Student: The target is a bacterial glutaredoxin domain-containing protein.

Target sequence: MRITMVKKKLRDGSDCRKCEEVTEYLRGRGLWERIDEVIWAEEGNPDSPGVILGERLGVERAPFFVVRDDAGEVVYTSVLQLAQRLGQSVSTADRARDVDPDDVGGI

Starting nanobody sequence: QLQLVESGGGLVQAGGSLRLSCTASGSANLMGWFRQGPGKEREFVASINLRNGKIYYVDSVKGRFTISRDNAKNTLYLQMNSLKSEDTAVYYCAAYKFSGGVRRSHWGKGTRVTVSS

Computed backbone of the complex, before any changes:
């Protein structure tokens, strides 16, 4: 299992507030060490790796996570759903779908 | 279960053309093509966002490859022109379905493209 996190960096060089909150959540849960790679989406730089990856995946918000394993690739835009996936590390049970409050209003 | 079936691969001389097809059994939010050359990791080739029509290509294929979709047939195409030996790979169709804060990838079995000099 390999986990890539995409974080947004603002034009002034600061991290976005949501990215900071999500990072602190992961640290508080002892999950930060599970992140294998951080890629930056730099505001105003379309050539930054995080912007390119977000466009390729159709993701408009940061932070987000790409989880790759032998079953495939899953993109998480919800840190709570990622944490749930990681808290079930002894089970590889397929979840057909998860309900995420963050997605209810987006469509 | 979303199913993806690729076709159109084969042997072609350098400078030649091929058109790959990928038929999907259902809807997706984003579709694309990836490829894996011998002894290499799978790499991104092209994608199309099916909500807004935005298309993206890896730099090495820009101007040579064209991604397109026939919505009526649920079919994704990759027109590959001016083929080079470095384009030799198994080409995989990919689709992403969005469900809440989770976006799951679906993959076809691949179609082999061999470019001879």
């Amino acid at each position: 299992m390999r986990i890539t996190m995409v974080k947004k960096k603002l034009r002034d060089g600061s991290d976005c507030r949501k990215c900071e909150e999500v990072t602190e959540y992961l640290r508080g849960r002892g999950l930060w060490e599970r992140i294998d790679e951080v890629i930056w989406a730099e505001e105003g730089n379309p050539d930054s790796p995080g912007v390119i990856l977000g466009e390729r995946l159709g993701v408009e918000r940061a932070p987000f996570f790409v989880v790759r394993d032998d079953a495939g690739e899953v993109v998480y835009t919800s840190v709570l759903q990622l944490a749930q996936r990681l808290g079930q590390s002894v089970s590889t049970a397929d979840r057909a779908r998860d309900v995420d409050p963050d997605d209810v209003g987006g469509i | 279960q979303l199913q993806l079936v690729e076709s159109g691969g084969g042997l072609v001389q350098a400078g030649g053309s091929l058109r790959l097809s990928c038929t999907a059994s259902g809807s997706a939010n984003l579709m694309g093509w990836f490829r894996q050359g011998p002894g290499k990791e799978r790499e991104f080739v092209a994608s199309i966002n099916l909500r807004n029509g935005k298309i993206y290509y890896v730099d090495s294929v820009k101007g040579r490859f064209t991604i397109s979709r026939d919505n009526a047939k649920n079919t994704l195409y990759l027109q590959m022109n001016s083929l080079k030996s470095e384009d030799t790979a198994v080409y995989y169709c990919a689709a992403y379905k969005f469900s809440g804060g989770v976006r799951r990838s679906h993959w076809g079995k691949g179609t082999r493209v061999t470019v001879s000099s």

Tutor: All structures and binding outcomes here are computational predictions, and none has been measured.

Student: What does R103V do to the binder?

Tutor: It is predicted to bind far worse. The binder's R103 pairs its backbone with target V75, rests against V59 and V75, and hydrogen-bonds to the backbone of G58. With valine there is no reliable pose. A short, branched side chain may lack the reach this site needs.

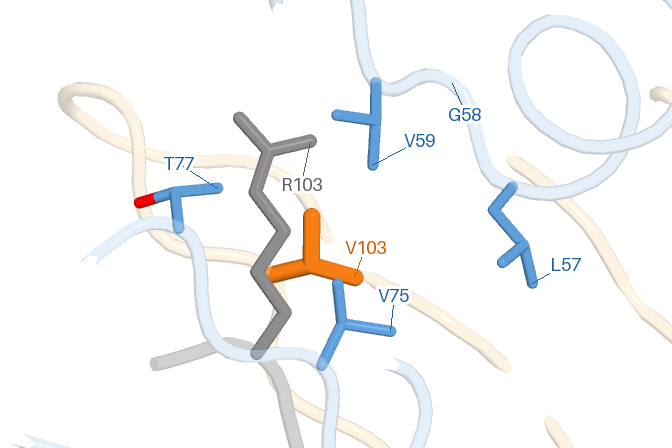
R103V is shown near target G58, V59 and V75, with the old side chain gray, the new one orange and target residues blue. Dashes in these pictures mark polar contacts in a single prediction; the description keeps to bonds found in a majority of the models.

Student: What about G101L?

Tutor: This candidate is also predicted to bind far worse. Binder G101 uses its backbone to hydrogen-bond with target T77 and Q81, and the leucine version cannot be placed with confidence. Leucine may crowd that approach or resist a backbone shape that glycine adopts easily.

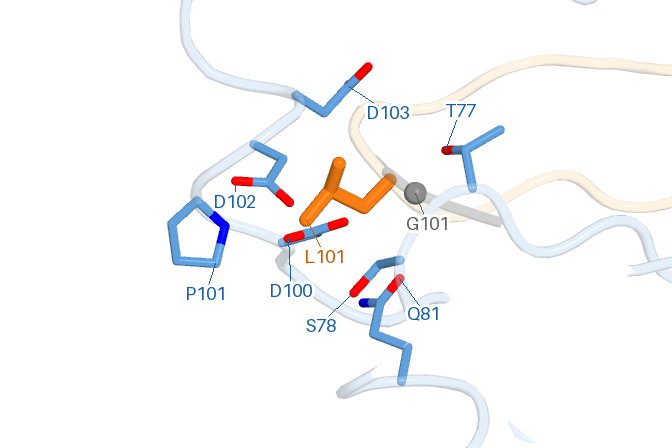
G101L is overlaid on the earlier design's pose, beside target T77, S78 and Q81.

Student: And Y96N?

Tutor: Predicted binding is much worse. The binder's Y96 lies against target L57 and E73 and hydrogen-bonds to E73. Asparagine yields no dependable pose. It can form hydrogen bonds, but probably supplies neither the length nor the broad surface of the ring.

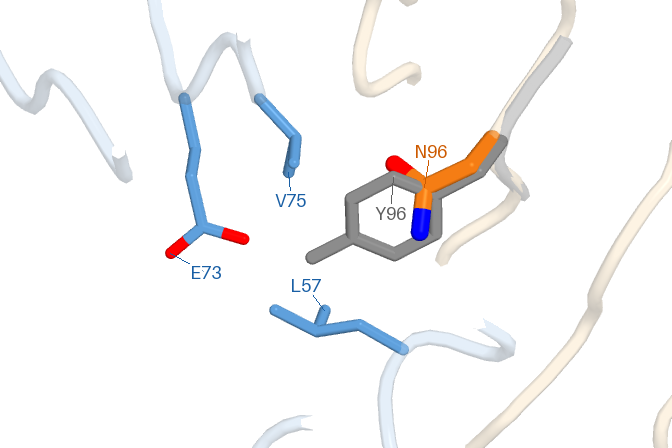
Y96N is laid onto the earlier pose with target L57, E73 and V75.

Student: How does V102D fare?

Tutor: It is predicted to bind worse. Binder V102 touches target Y76 and Q81, whereas aspartate leaves the docking uncertain. A likely cost is pulling a charged group out of water to sit against an aromatic ring.

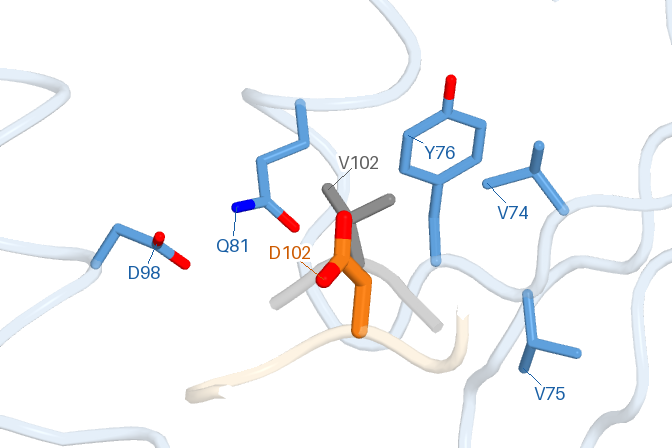
V102D appears with target V74, Y76 and Q81.

Student: What happens with S105N?

Tutor: The prediction is worse binding. Binder S105 sits against target E73, pairing backbone to backbone and also hydrogen-bonding to that backbone through its hydroxyl. Asparagine gives no trustworthy arrangement, which suggests that a polar group helps here only at the proper distance.

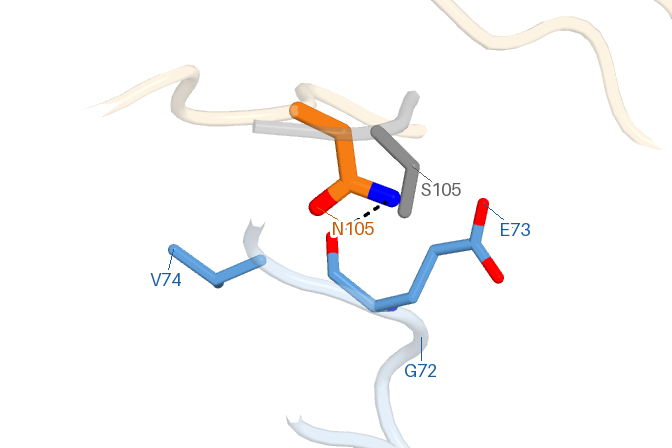
S105N is drawn beside target G72, E73 and V74.

Student: And S105Y at the same position?

Tutor: That is predicted to bind far worse. Serine's close fit to target E73 gives way to an unresolved pose. Tyrosine also has a hydroxyl, but presumably holds it too far out to make the same bond.

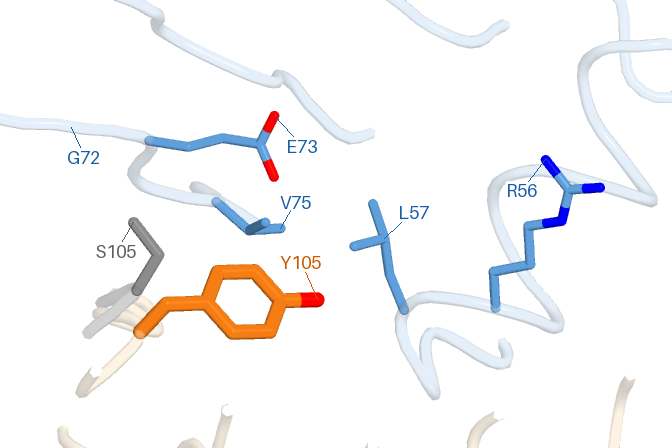
S105Y is shown among target R56, L57, E73 and V75.

Student: What does R103L do?

Tutor: It is predicted to bind better, and it becomes the parent sequence. Leucine keeps the backbone pairing and side-chain contact with target V75, while giving up G58 and V59. The binder also shifts: its Y56 moves from target I52 to E55, its V102 trades target Q81 for V74, and its G101 loses the backbone pairing with target T77. Leucine may suit the nonpolar surface better than arginine while reaching farther than valine, though the shift makes the cause hard to isolate.

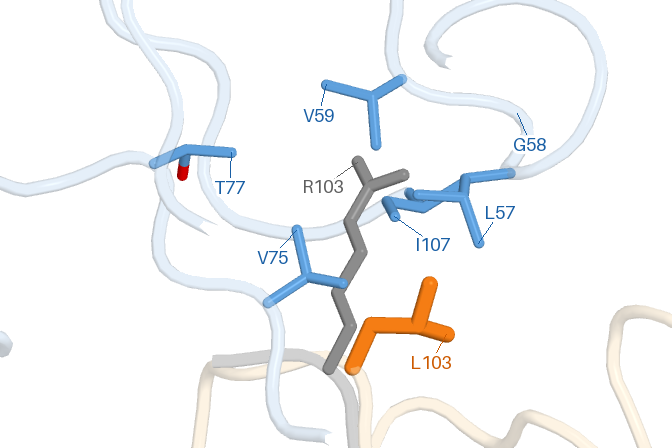
R103L appears with target L57, G58, V59 and V75.

Student: On that parent sequence, what about V102W?

Tutor: Binding is predicted to be far worse. Binder V102 now nestles against target V74 and Y76, and tryptophan produces no convincing complex. Together with the aspartate result, this hints that the site prefers something both small and nonpolar.

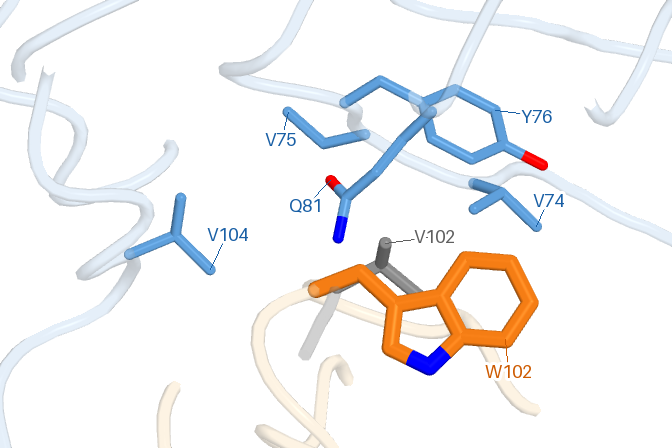
V102W is drawn near target V74, Y76 and Q81.

Student: How about L103W?

Tutor: This one is predicted to bind much worse. Leucine holds target V75 through both backbone and side chain, but the tryptophan candidate has no reliable placement. Its bulk may keep the two backbones from meeting.

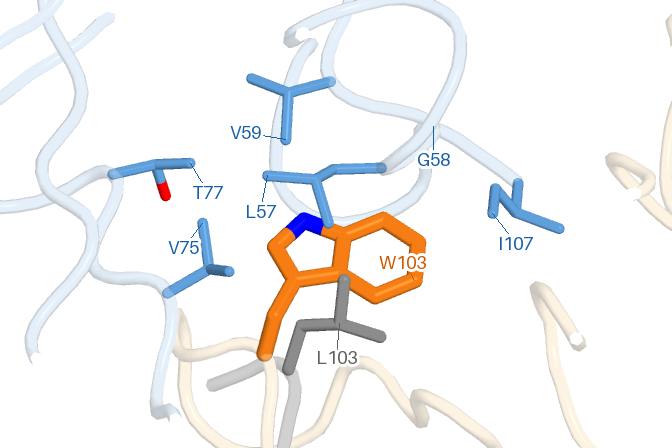
L103W is shown with target L57, V59 and V75.

Student: What comes of Y56L?

Tutor: It is predicted to bind worse. Leucine touches target E55 and R56 as tyrosine does, and binder K54 even gains a salt bridge to E55. The contacts do not explain the decline, though a flat ring may cover this part of the helix better.

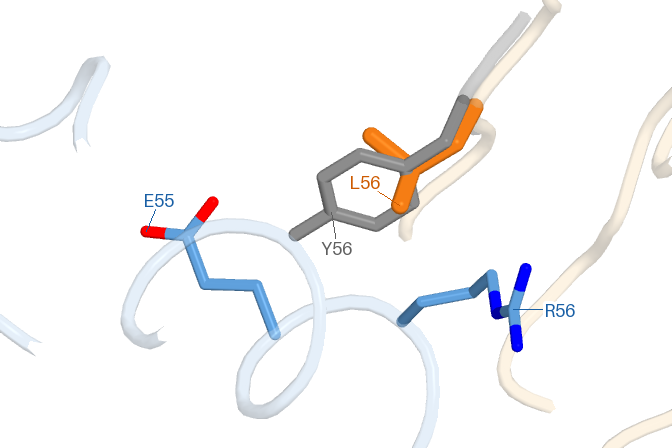
Y56L appears beside target E55 and R56.

Student: And Y56K?

Tutor: Far worse binding is predicted. Where tyrosine leans on target E55 and R56, lysine gives no dependable pose. It could in principle pair with E55, but it lacks the ring and may be repelled by R56.

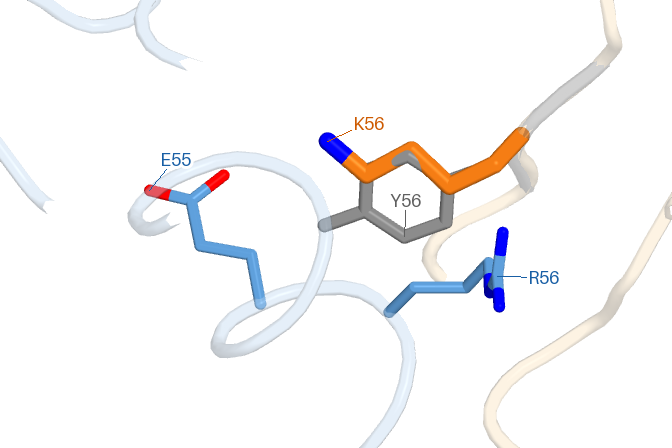
Y56K is superimposed on the earlier pose next to target E55 and R56.

Student: What does S105R give?

Tutor: It is predicted to bind far worse. Serine's hydrogen bonds to target E73 have no clear counterpart, because the docking becomes uncertain. Asparagine, tyrosine and arginine differ chemically but are all larger than serine, so size is a plausible common problem.

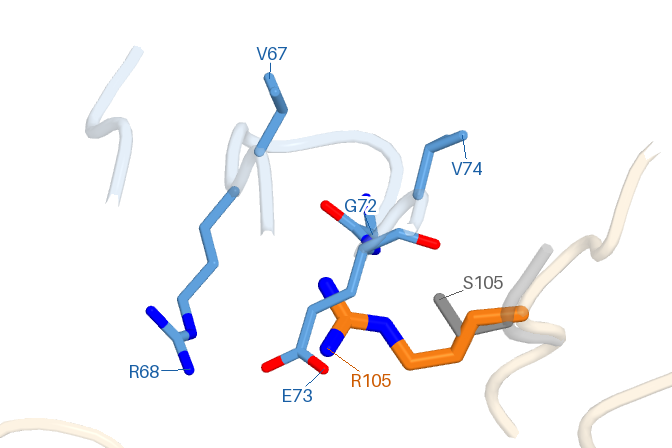
S105R is overlaid on the earlier pose near target G72, E73 and V74.

Student: What about L103Y?

Tutor: Again the candidate is predicted to bind far worse. Leucine's fit against target V75 is replaced by no credible pose. As with tryptophan, a rigid aromatic ring seems poorly shaped for this site.

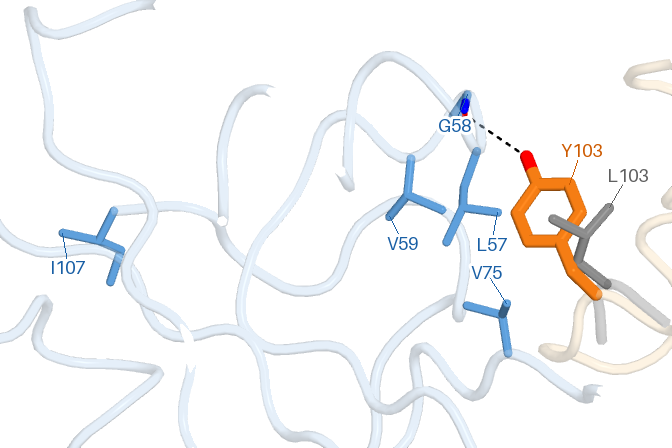
L103Y is drawn among target L57, V59 and V75.

Student: How does L30I turn out?

Tutor: It is predicted to bind better and joins R103L in the parent sequence. Both side chains touch target L57, but binder Y56 now adds a hydrogen bond to the backbone of target E55. Moving the branch point may settle the binder more favorably against the helix while preserving the nonpolar contact.

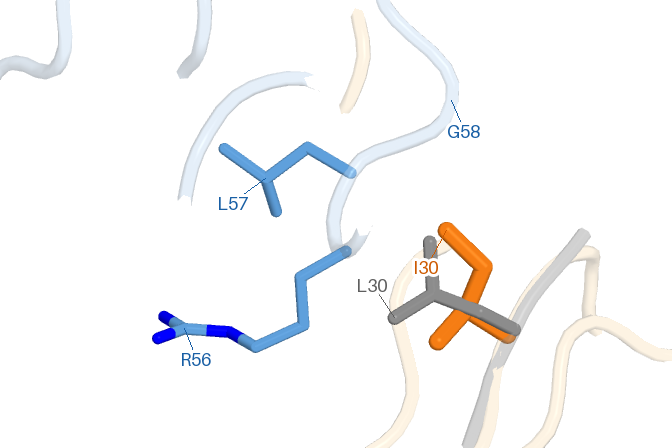
L30I is shown beside target R56, L57 and G58.

Student: And F98W?

Tutor: This change is predicted to improve binding too, and it is carried forward. Binder F98 has no persistent target contact, and tryptophan only grazes T77. Nearby, the backbone of binder G100 gains a hydrogen bond to target Q81, so the benefit may be indirect, through the shape of the binder's loop.

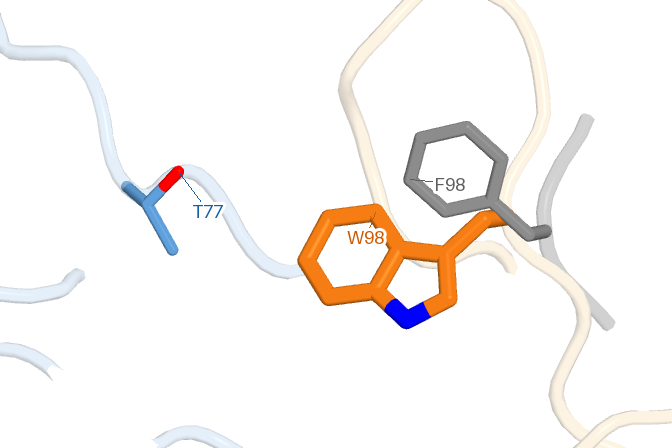
F98W appears with target T77.

Student: What happens with L103S?

Tutor: It is predicted to bind far worse. In the current parent sequence, L103 touches both target L57 and V75. Serine keeps the V75 contact and backbone pairing but loses L57. Binder Y56 also loses its hydrogen bond to target E55, and binder V102 parts from target V74. Binder W98 gains contact with target V59 and V75 and a hydrogen bond to the L57 backbone, but these apparently cannot replace what leucine provides.

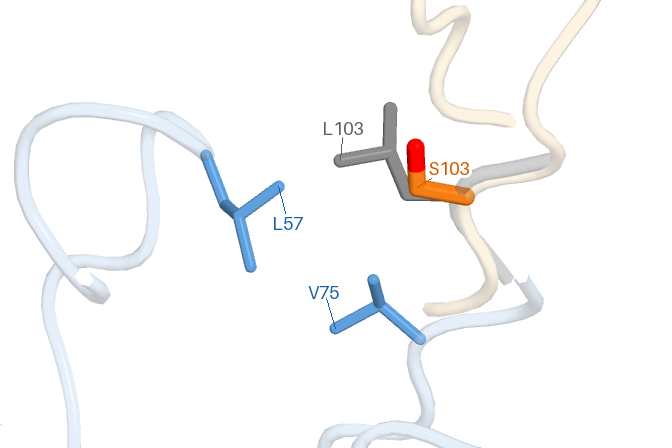
L103S is drawn against target L57 and V75.

Student: What is the effect of R51V?

Tutor: Predicted binding is about the same, so the parent sequence keeps R51. Neither arginine nor valine makes lasting contact with the target, which probably explains the indifference.

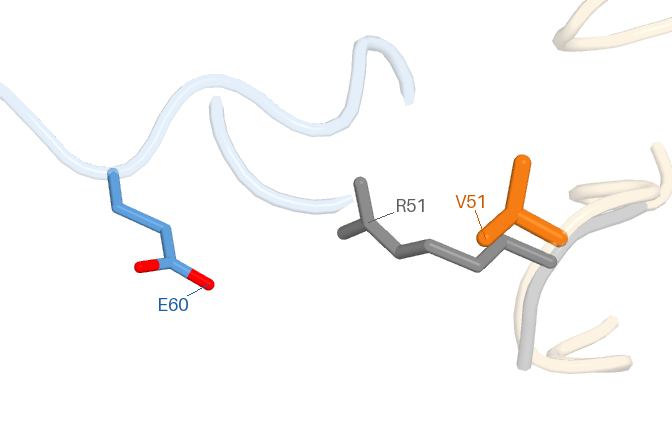
R51V is shown with target E60.

Student: And R104Y?

Tutor: It is predicted to bind about as well as the parent sequence and is not kept. Either side chain rests on target V74. Binder W98 gains contact with target V59 and T77, and the backbone of binder G101 hydrogen-bonds to T77, while binder V102 loses target V74. These gains and losses may cancel.

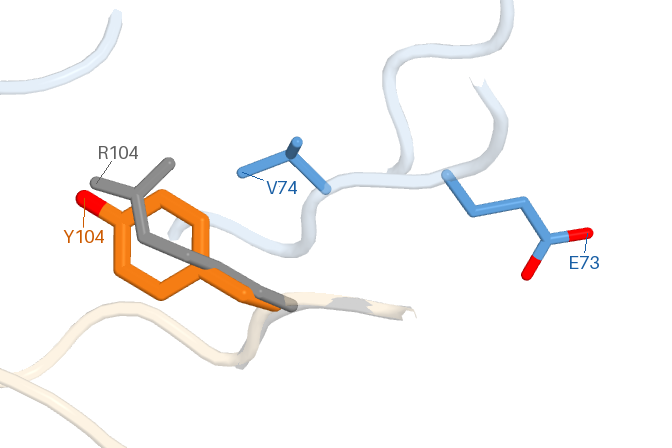
R104Y appears next to target E73 and V74.

Student: Which design comes out best overall?

Tutor: L30I+F98W+R103L, which has a confidently modelled interface and is predicted to bind far better than the starting nanobody.

Final sequence: QLQLVESGGGLVQAGGSLRLSCTASGSANIMGWFRQGPGKEREFVASINLRNGKIYYVDSVKGRFTISRDNAKNTLYLQMNSLKSEDTAVYYCAAYKWSGGVLRSHWGKGTRVTVSS

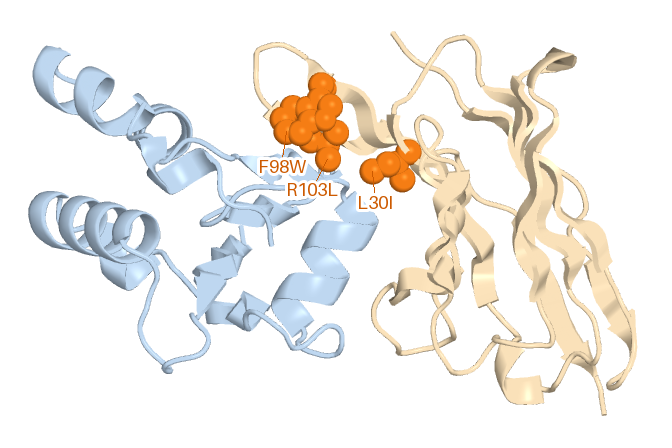
The whole final complex shows the target in pale blue and the binder in pale orange, with the L30I+F98W+R103L side chains as orange spheres.

Student: So what does this target want from a binder?

Tutor: The predictions favor a binder that pairs its backbone with the target's strand, through binder position 103 at V75 and position 105 at E73. Side chains still matter along that stretch. Leucine does best at 103, where it spans target L57 and V75. Compact, nonpolar valine suits 102 beside target V74 and Y76, and serine suits 105, where its short hydroxyl reaches the target's backbone.

Against the target's helix, they favor isoleucine at binder position 30, touching L57, and tyrosine at 56, covering E55 and R56. Binder Y96 links target L57 with E73. Binder F44 also touches target R56, though no candidate tests it. In the binder's loop, glycine at 101 and tryptophan at 98 are preferred, with the G100 backbone reaching target Q81.

The predictions argue against aromatic rings, valine or serine at binder position 103, aspartate or tryptophan at 102, larger side chains at 105 and leucine at 101. They also disfavor the replacements tried for the tyrosines at 56 and 96. Binder positions 51 and 104 look more tolerant, judging from a single change at each.